# A minibinder against the head-to-tail stopper

A tryptophan on one strand of the head-to-tail stopper offers a binder a broad aromatic face. The site on this target also takes in the N-terminus and a proline-bearing loop with its flanking strands. The binder is a 71-residue helical miniprotein that meets it mainly through helix 3.

Target sequence: MIDEAVLPHLVDVLTAGTRTDRYGNEVEDWASPSRQSARAWMQQQTSAEETDQRNAQIGEWTLICNPVDVDGNPLAVTGASRVEWNSSTFEVAGPAGPAWSPEELHHYEVRLRVVEG

Starting binder: SALEVFIAALQEVIEEGAHPTVEESLEYARRKRREYRAKGDEERARGFKILYDVIFIQGDLYRELLEEARQ

All structures and binding effects here are computed, and none is measured. Each variant is made from the running best, initially the starting binder. Mutated residues always belong to the binder, and the residues they contact belong to the target.

## Helix 2 and the main binding face

Valine 22 to lysine changes a helix 2 residue with no steady target contact. Introducing it is predicted to leave binding about the same. The lysine also stays clear of the target, which probably explains the indifference, and it is not kept.

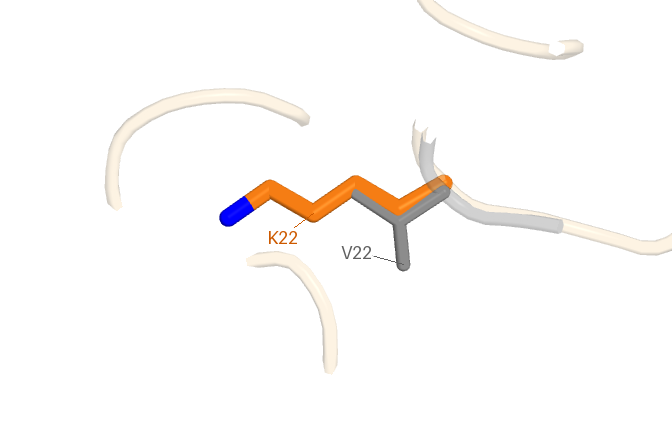
Valine 22 to lysine, with the old side chain gray and the new one orange; target residues, otherwise blue, are too distant to appear. Here and below, any dashes link polar atoms that lie close in one sampled model; the text counts only contacts that most of the models share.

The next variant combines arginine 30 to tyrosine on helix 2 with arginine 46 to tyrosine, tyrosine 52 to asparagine and aspartate 53 to histidine on helix 3. Arg30 rests on target Pro102 and forms a salt bridge with Glu103, Arg46 pairs with Asp3, and Tyr52 grazes Ser101, Pro102 and His106. Asp53 lies against Ile2 and hydrogen-bonds to the Asp3 backbone and to His106.

We'd expect binding to be far weaker than the running best's. The binder can no longer be placed reliably, and no single mutation can take the blame.

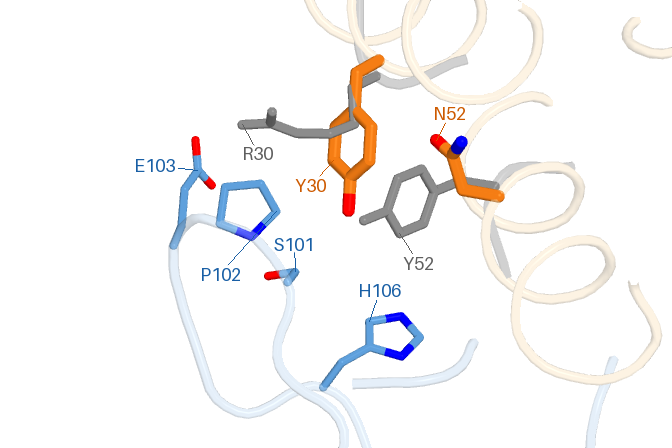
Arginine 30 to tyrosine and tyrosine 52 to asparagine, laid onto the earlier pose beside target Ser101, Pro102, Glu103 and His106.

Now take glutamate 27 to lysine, arginine 30 to glutamine, aspartate 53 to glutamate and glutamine 58 to arginine. Besides the Arg30 and Asp53 contacts, this involves Glu27, which brushes target Pro102, and Gln58, a loop residue that leans on Trp41 and hydrogen-bonds to Gln43. In silico, affinity declines sharply. No dependable pose emerges, perhaps because several polar contacts are disturbed together.

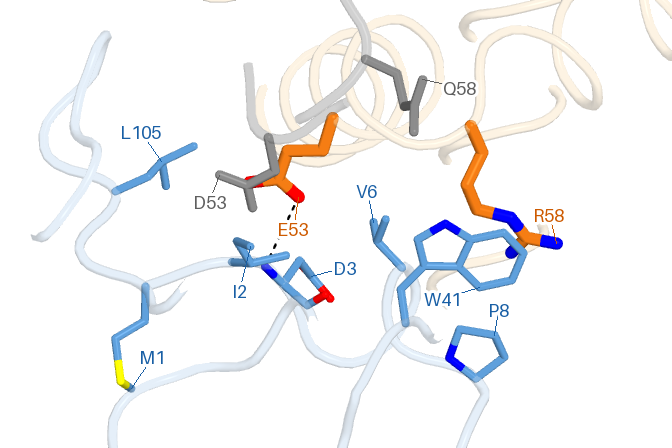
Aspartate 53 to glutamate and glutamine 58 to arginine, with target residues including Ile2, Asp3 and Trp41.

Another variant joins glutamate 27 to histidine, arginine 30 to tryptophan and tyrosine 52 to arginine, all beside the target's Pro102 loop, with isoleucine 57 to threonine. Ile57 nestles among target Ile2, Trp41 and Ile64. The prediction is that this set greatly weakens binding. The pose is uncertain; a smaller, polar threonine may suit that hydrophobic patch poorly, but its effect is not isolated.

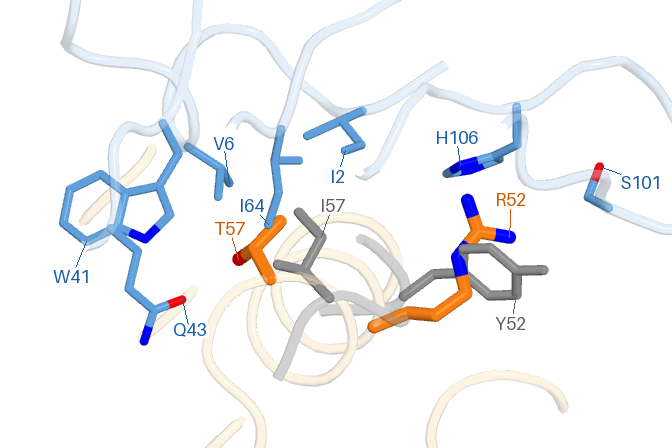
Isoleucine 57 to threonine and tyrosine 52 to arginine, near target Ile2, Trp41, Ile64 and His106.

Tyrosine 52 to tryptophan, alone, enlarges the ring that skims target Ser101, Pro102 and His106. The modelled interface is plausibly as stable as before. Trp52 settles against His106 while binder Phe56 loses contact with target Ala99 and Ser101, so gain and loss may cancel.

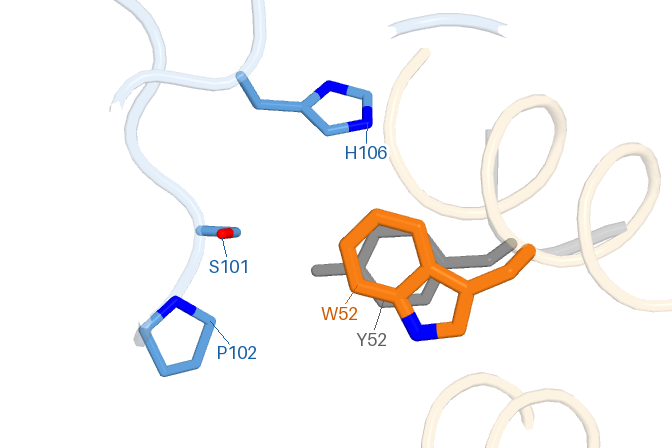
Tyrosine 52 to tryptophan beside target Ser101, Pro102 and His106.

Glutamate 12 to asparagine, histidine 19 to phenylalanine and threonine 21 to alanine alter noncontacting positions in helix 1 and the following loop. They come with valine 54 to leucine, where the valine touches target Val6. Introducing them is predicted to leave binding intact. Leu54 meets Trp41 instead and binder Ile50 gains target Ala5, apparently an even exchange of nonpolar contacts. The starting binder remains the running best.

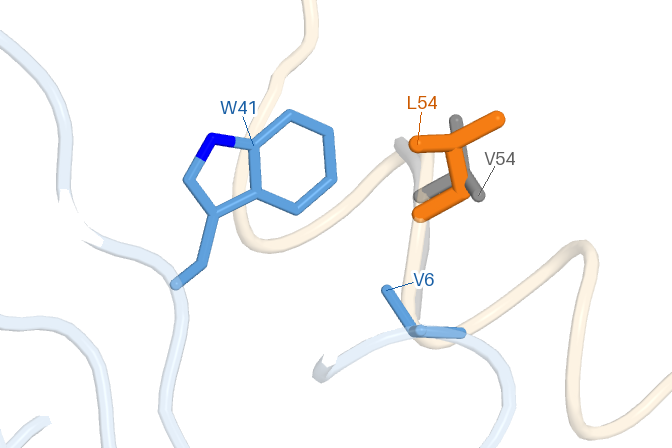
Valine 54 to leucine with target Val6 and Trp41.

## Helix 3 along the target's N-terminus

Lysine 49 to arginine, aspartate 53 to glutamate and glutamine 58 to glutamate all alter hydrogen-bonding residues. Lys49 bonds to the backbone of target Met1, Asp53 to Asp3 and His106, and Gln58 to Gln43. We'd expect much weaker binding. The complex has no trustworthy geometry, which suggests that even conservative swaps can upset bonds that depend on reach and direction.

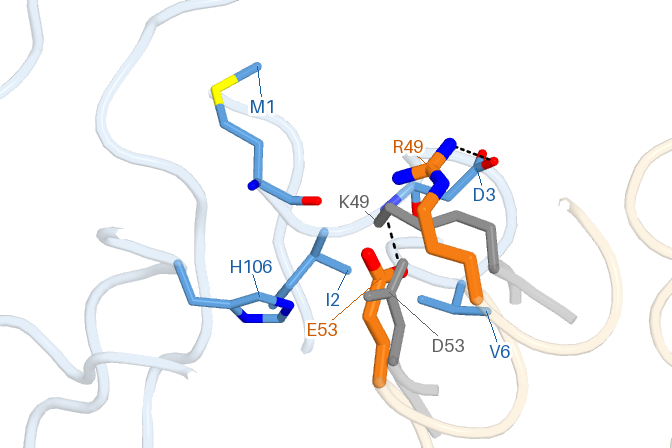
Aspartate 53 to glutamate and lysine 49 to arginine, near target Met1, Ile2, Asp3 and His106.

Alanine 2 to glycine, glutamate 27 to aspartate and tyrosine 52 to aspartate shorten residues that lightly touch the target, Ala2 at Ala5 and the others around Pro102. In silico, affinity declines. Neither aspartate holds a contact. Binder Ile50 gains target Ala5, but Arg30 loses its salt bridge to target Glu103 and Phe56 loses target Ala99, so the grip around the loop probably loosens.

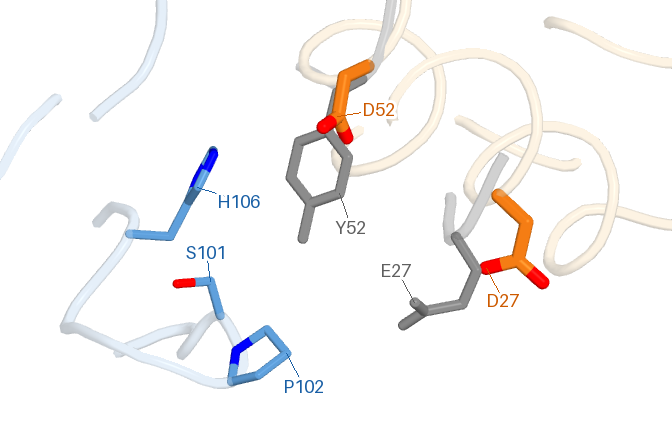
Tyrosine 52 to aspartate and glutamate 27 to aspartate, with target Ser101, Pro102 and His106.

Isoleucine 50 to tyrosine places a ring where the isoleucine lies against target Asp3. The prediction is essentially unchanged binding. Tyr50 covers Asp3, Ala5 and Val6, while binder Arg46 loses its salt bridge. Touching more of the target evidently need not help.

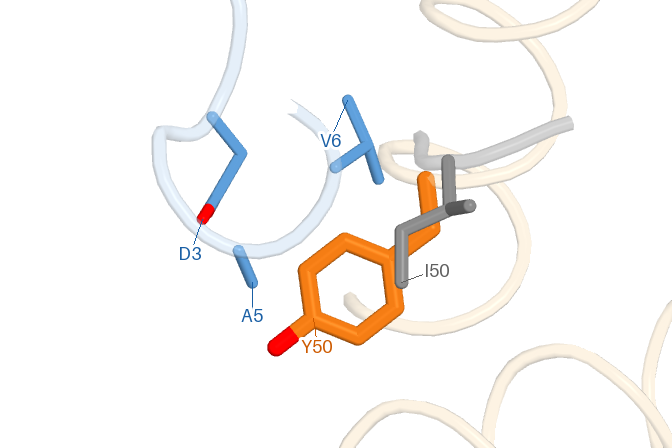
Isoleucine 50 to tyrosine with target Asp3, Ala5 and Val6.

Arginine 46 to asparagine replaces the residue that makes this salt bridge to target Asp3. The modelled interface is plausibly just as stable. Asn46 only brushes Asp3, so the bridge seems dispensable, as is common when water competes for the charges.

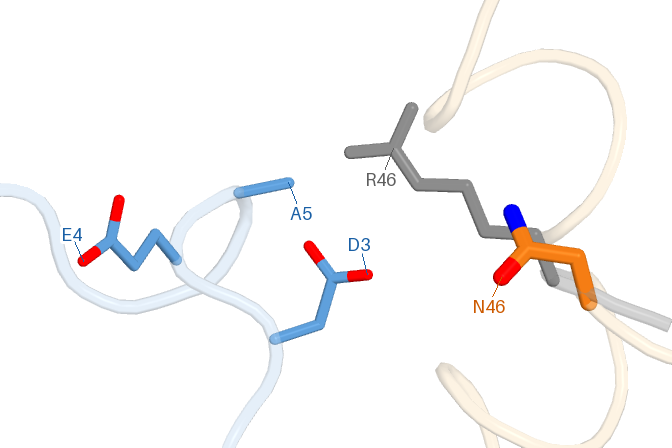
Arginine 46 to asparagine beside target Asp3, Glu4 and Ala5.

Tyrosine 52 to arginine now comes alone, replacing the ring at the fringe of target Ser101, Pro102 and His106. Introducing it is predicted to lower binding greatly. Arg52 finds no steady partner. Since tryptophan is tolerated, this position probably prefers an aromatic ring, though tyrosine's faint contacts don't explain the size of the loss.

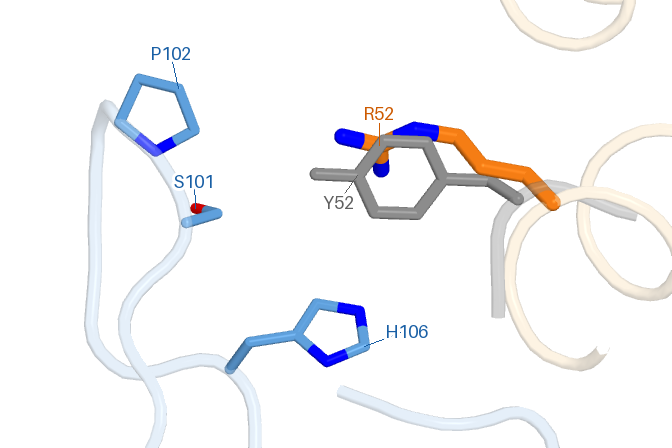
Tyrosine 52 to arginine with target Ser101, Pro102 and His106.

Consider arginine 30 to lysine, arginine 46 to proline, lysine 49 to histidine and aspartate 53 to lysine. The original residues make polar contacts with target Glu103, Asp3, Met1 and His106. We'd expect far weaker binding, and no reliable pose results. Proline may distort helix 3, and lysine cannot accept hydrogen bonds as aspartate does. The starting binder is still the running best.

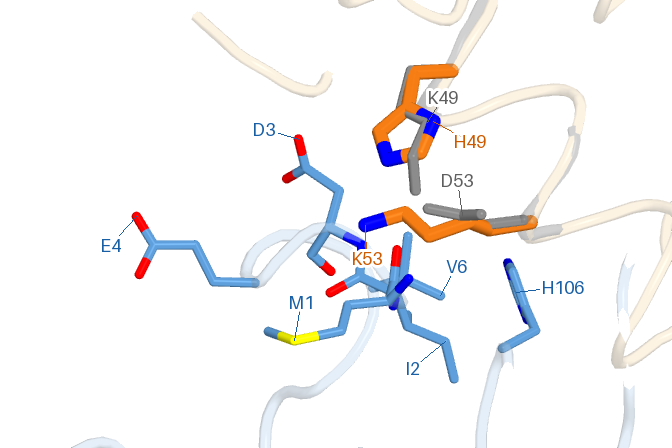
Aspartate 53 to lysine and lysine 49 to histidine, laid onto the earlier pose near target Met1, Ile2, Asp3 and His106.

## The target's Trp100 and His106 strands

Arginine 34 to lysine, valine 54 to isoleucine and phenylalanine 56 to tyrosine come together. Arg34 has no steady contact, Val54 touches target Val6, and Phe56 spans Ala99, Trp100, Ser101, His106 and His107. In silico, affinity improves, and this variant becomes the running best.

Lys34 stays free and Ile54 keeps Val6. Tyr56 retains the ring's contacts except Ser101 and adds a hydrogen bond to the Trp100 backbone. That bond is an attractive explanation, but no variant separates the three mutations.

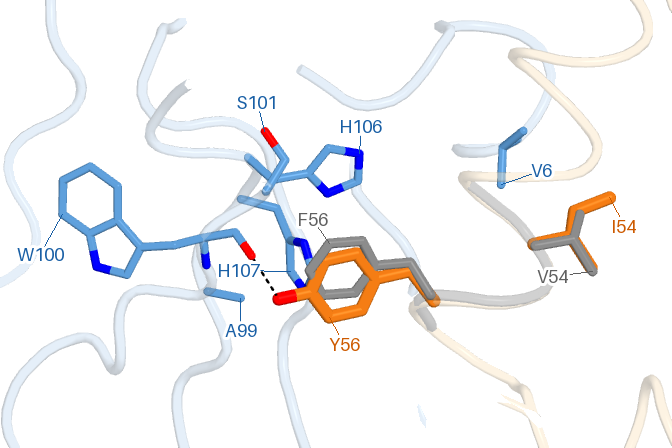
Phenylalanine 56 to tyrosine and valine 54 to isoleucine, near target Val6, Ala99, Trp100, His106 and His107.

Aspartate 53 to tryptophan changes only the residue that lies on target Ile2 and links the Asp3 backbone with His106. The prediction is a severe weakening of binding, with no well-defined pose. The bulky indole likely cannot fit there or reproduce the carboxylate's hydrogen bonds.

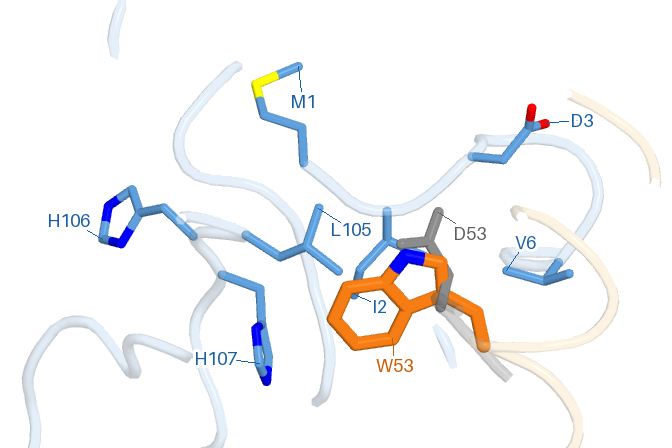
Aspartate 53 to tryptophan, with target residues including Ile2, Asp3 and His106.

Next come arginine 30 to methionine, tyrosine 52 to phenylalanine and aspartate 53 to glutamate. Arg30 and Asp53 hold their usual contacts, and Tyr52 now rests against target His106. The modelled interface is plausibly far less stable, so the running best stands.

Met30 touches Glu103 without a salt bridge, and Phe52 shifts to Leu105. Glu53 contacts Ile2, Asp3 and Leu105, keeping the backbone bond but losing the one to His106. Binder Tyr56 also lets go of target Ala99 and Trp100. Glutamate's extra length may displace the helix, though the other mutations could contribute.

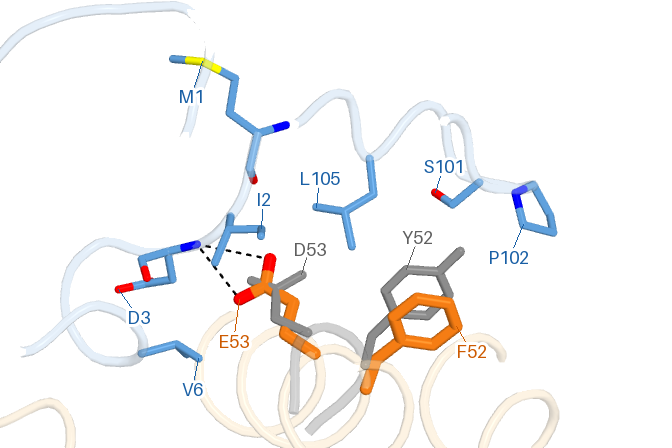
Aspartate 53 to glutamate and tyrosine 52 to phenylalanine, near target Ile2, Asp3 and Leu105.

## The edges at target Trp41 and Pro102

Glutamine 58 to asparagine shortens the loop residue that leans on target Trp41. Introducing it is predicted to raise binding, and it is carried forward. Asn58 only grazes Trp41 and Gln43, while binder Leu61 on helix 4 now meets Trp41. The shorter amide may make room for leucine, a good partner for an aromatic face.

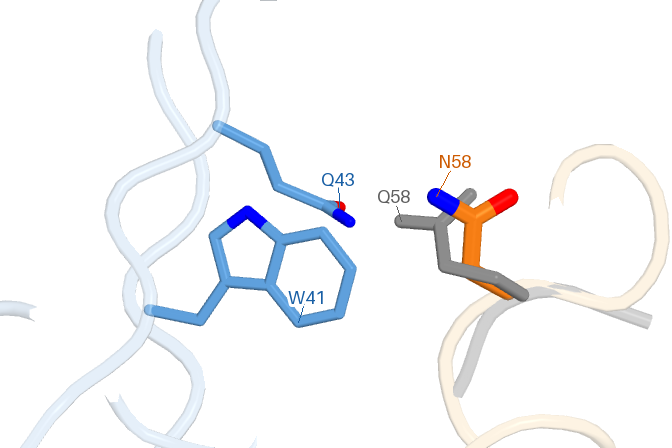
Glutamine 58 to asparagine beside target Trp41 and Gln43.

Proline 20 to serine, valine 22 to leucine and arginine 37 to glutamate, all at noncontacting positions, accompany arginine 30 to tryptophan. Arg30 still rests on target Pro102 and pairs with Glu103. We'd expect binding to be stronger than the running best's, and all four are kept.

Only Trp30 reaches the target, lying across Ser101, Pro102 and Glu103. Aromatic rings stack well on proline, which may outweigh the lost salt bridge, although this effect is not isolated. The earlier variant with Trp30 also carried Arg52, itself enough for a large predicted loss.

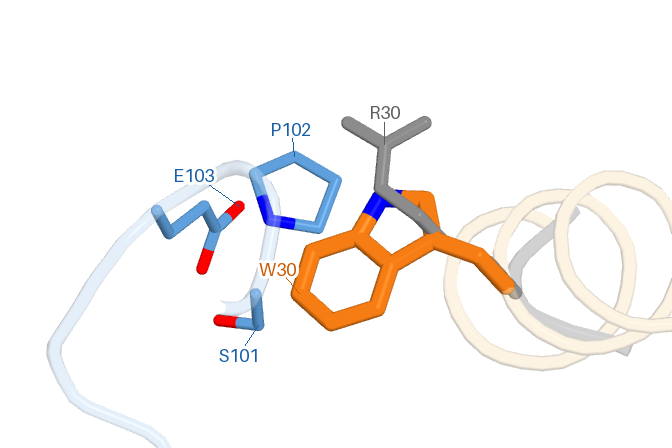
Arginine 30 to tryptophan with target Ser101, Pro102 and Glu103.

## The interface as a whole

This last variant is the overall best, with a confidently modelled interface and far stronger predicted binding than the start. It carries Ser20, Leu22, Trp30, Lys34, Glu37, Ile54, Tyr56 and Asn58, and its Lys34 now forms a salt bridge with target Glu103.

Final binder: SALEVFIAALQEVIEEGAHSTLEESLEYAWRKRKEYEAKGDEERARGFKILYDIIYINGDLYRELLEEARQ

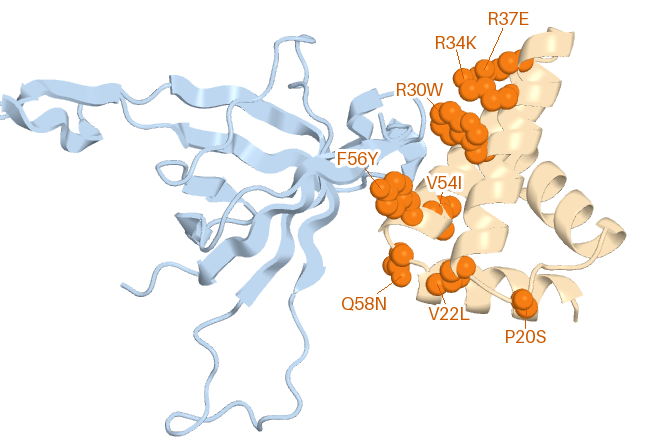
The final complex, with the target pale blue, the binder pale orange and side chains that differ from the start as orange spheres.

The predictions favor an interface centred on binder helix 3. They favor aspartate at 53 to link the target's Asp3 backbone with His106, an aromatic ring at 52, and tyrosine at 56 to reach the target's Trp100 backbone. Nonpolar side chains at binder positions 54 and 57 cover target Val6, Ile2, Trp41 and Ile64. At the edges, they favor a short asparagine at 58, with Leu61 against target Trp41, and probably tryptophan at 30 over target Pro102.

Binder positions 22, 46 and 50 tolerate the changes tried. The predictions argue against a charge at 52 and against replacing Asp53: every variant that replaces it, even with glutamate, fares far worse, although only tryptophan is tested there alone.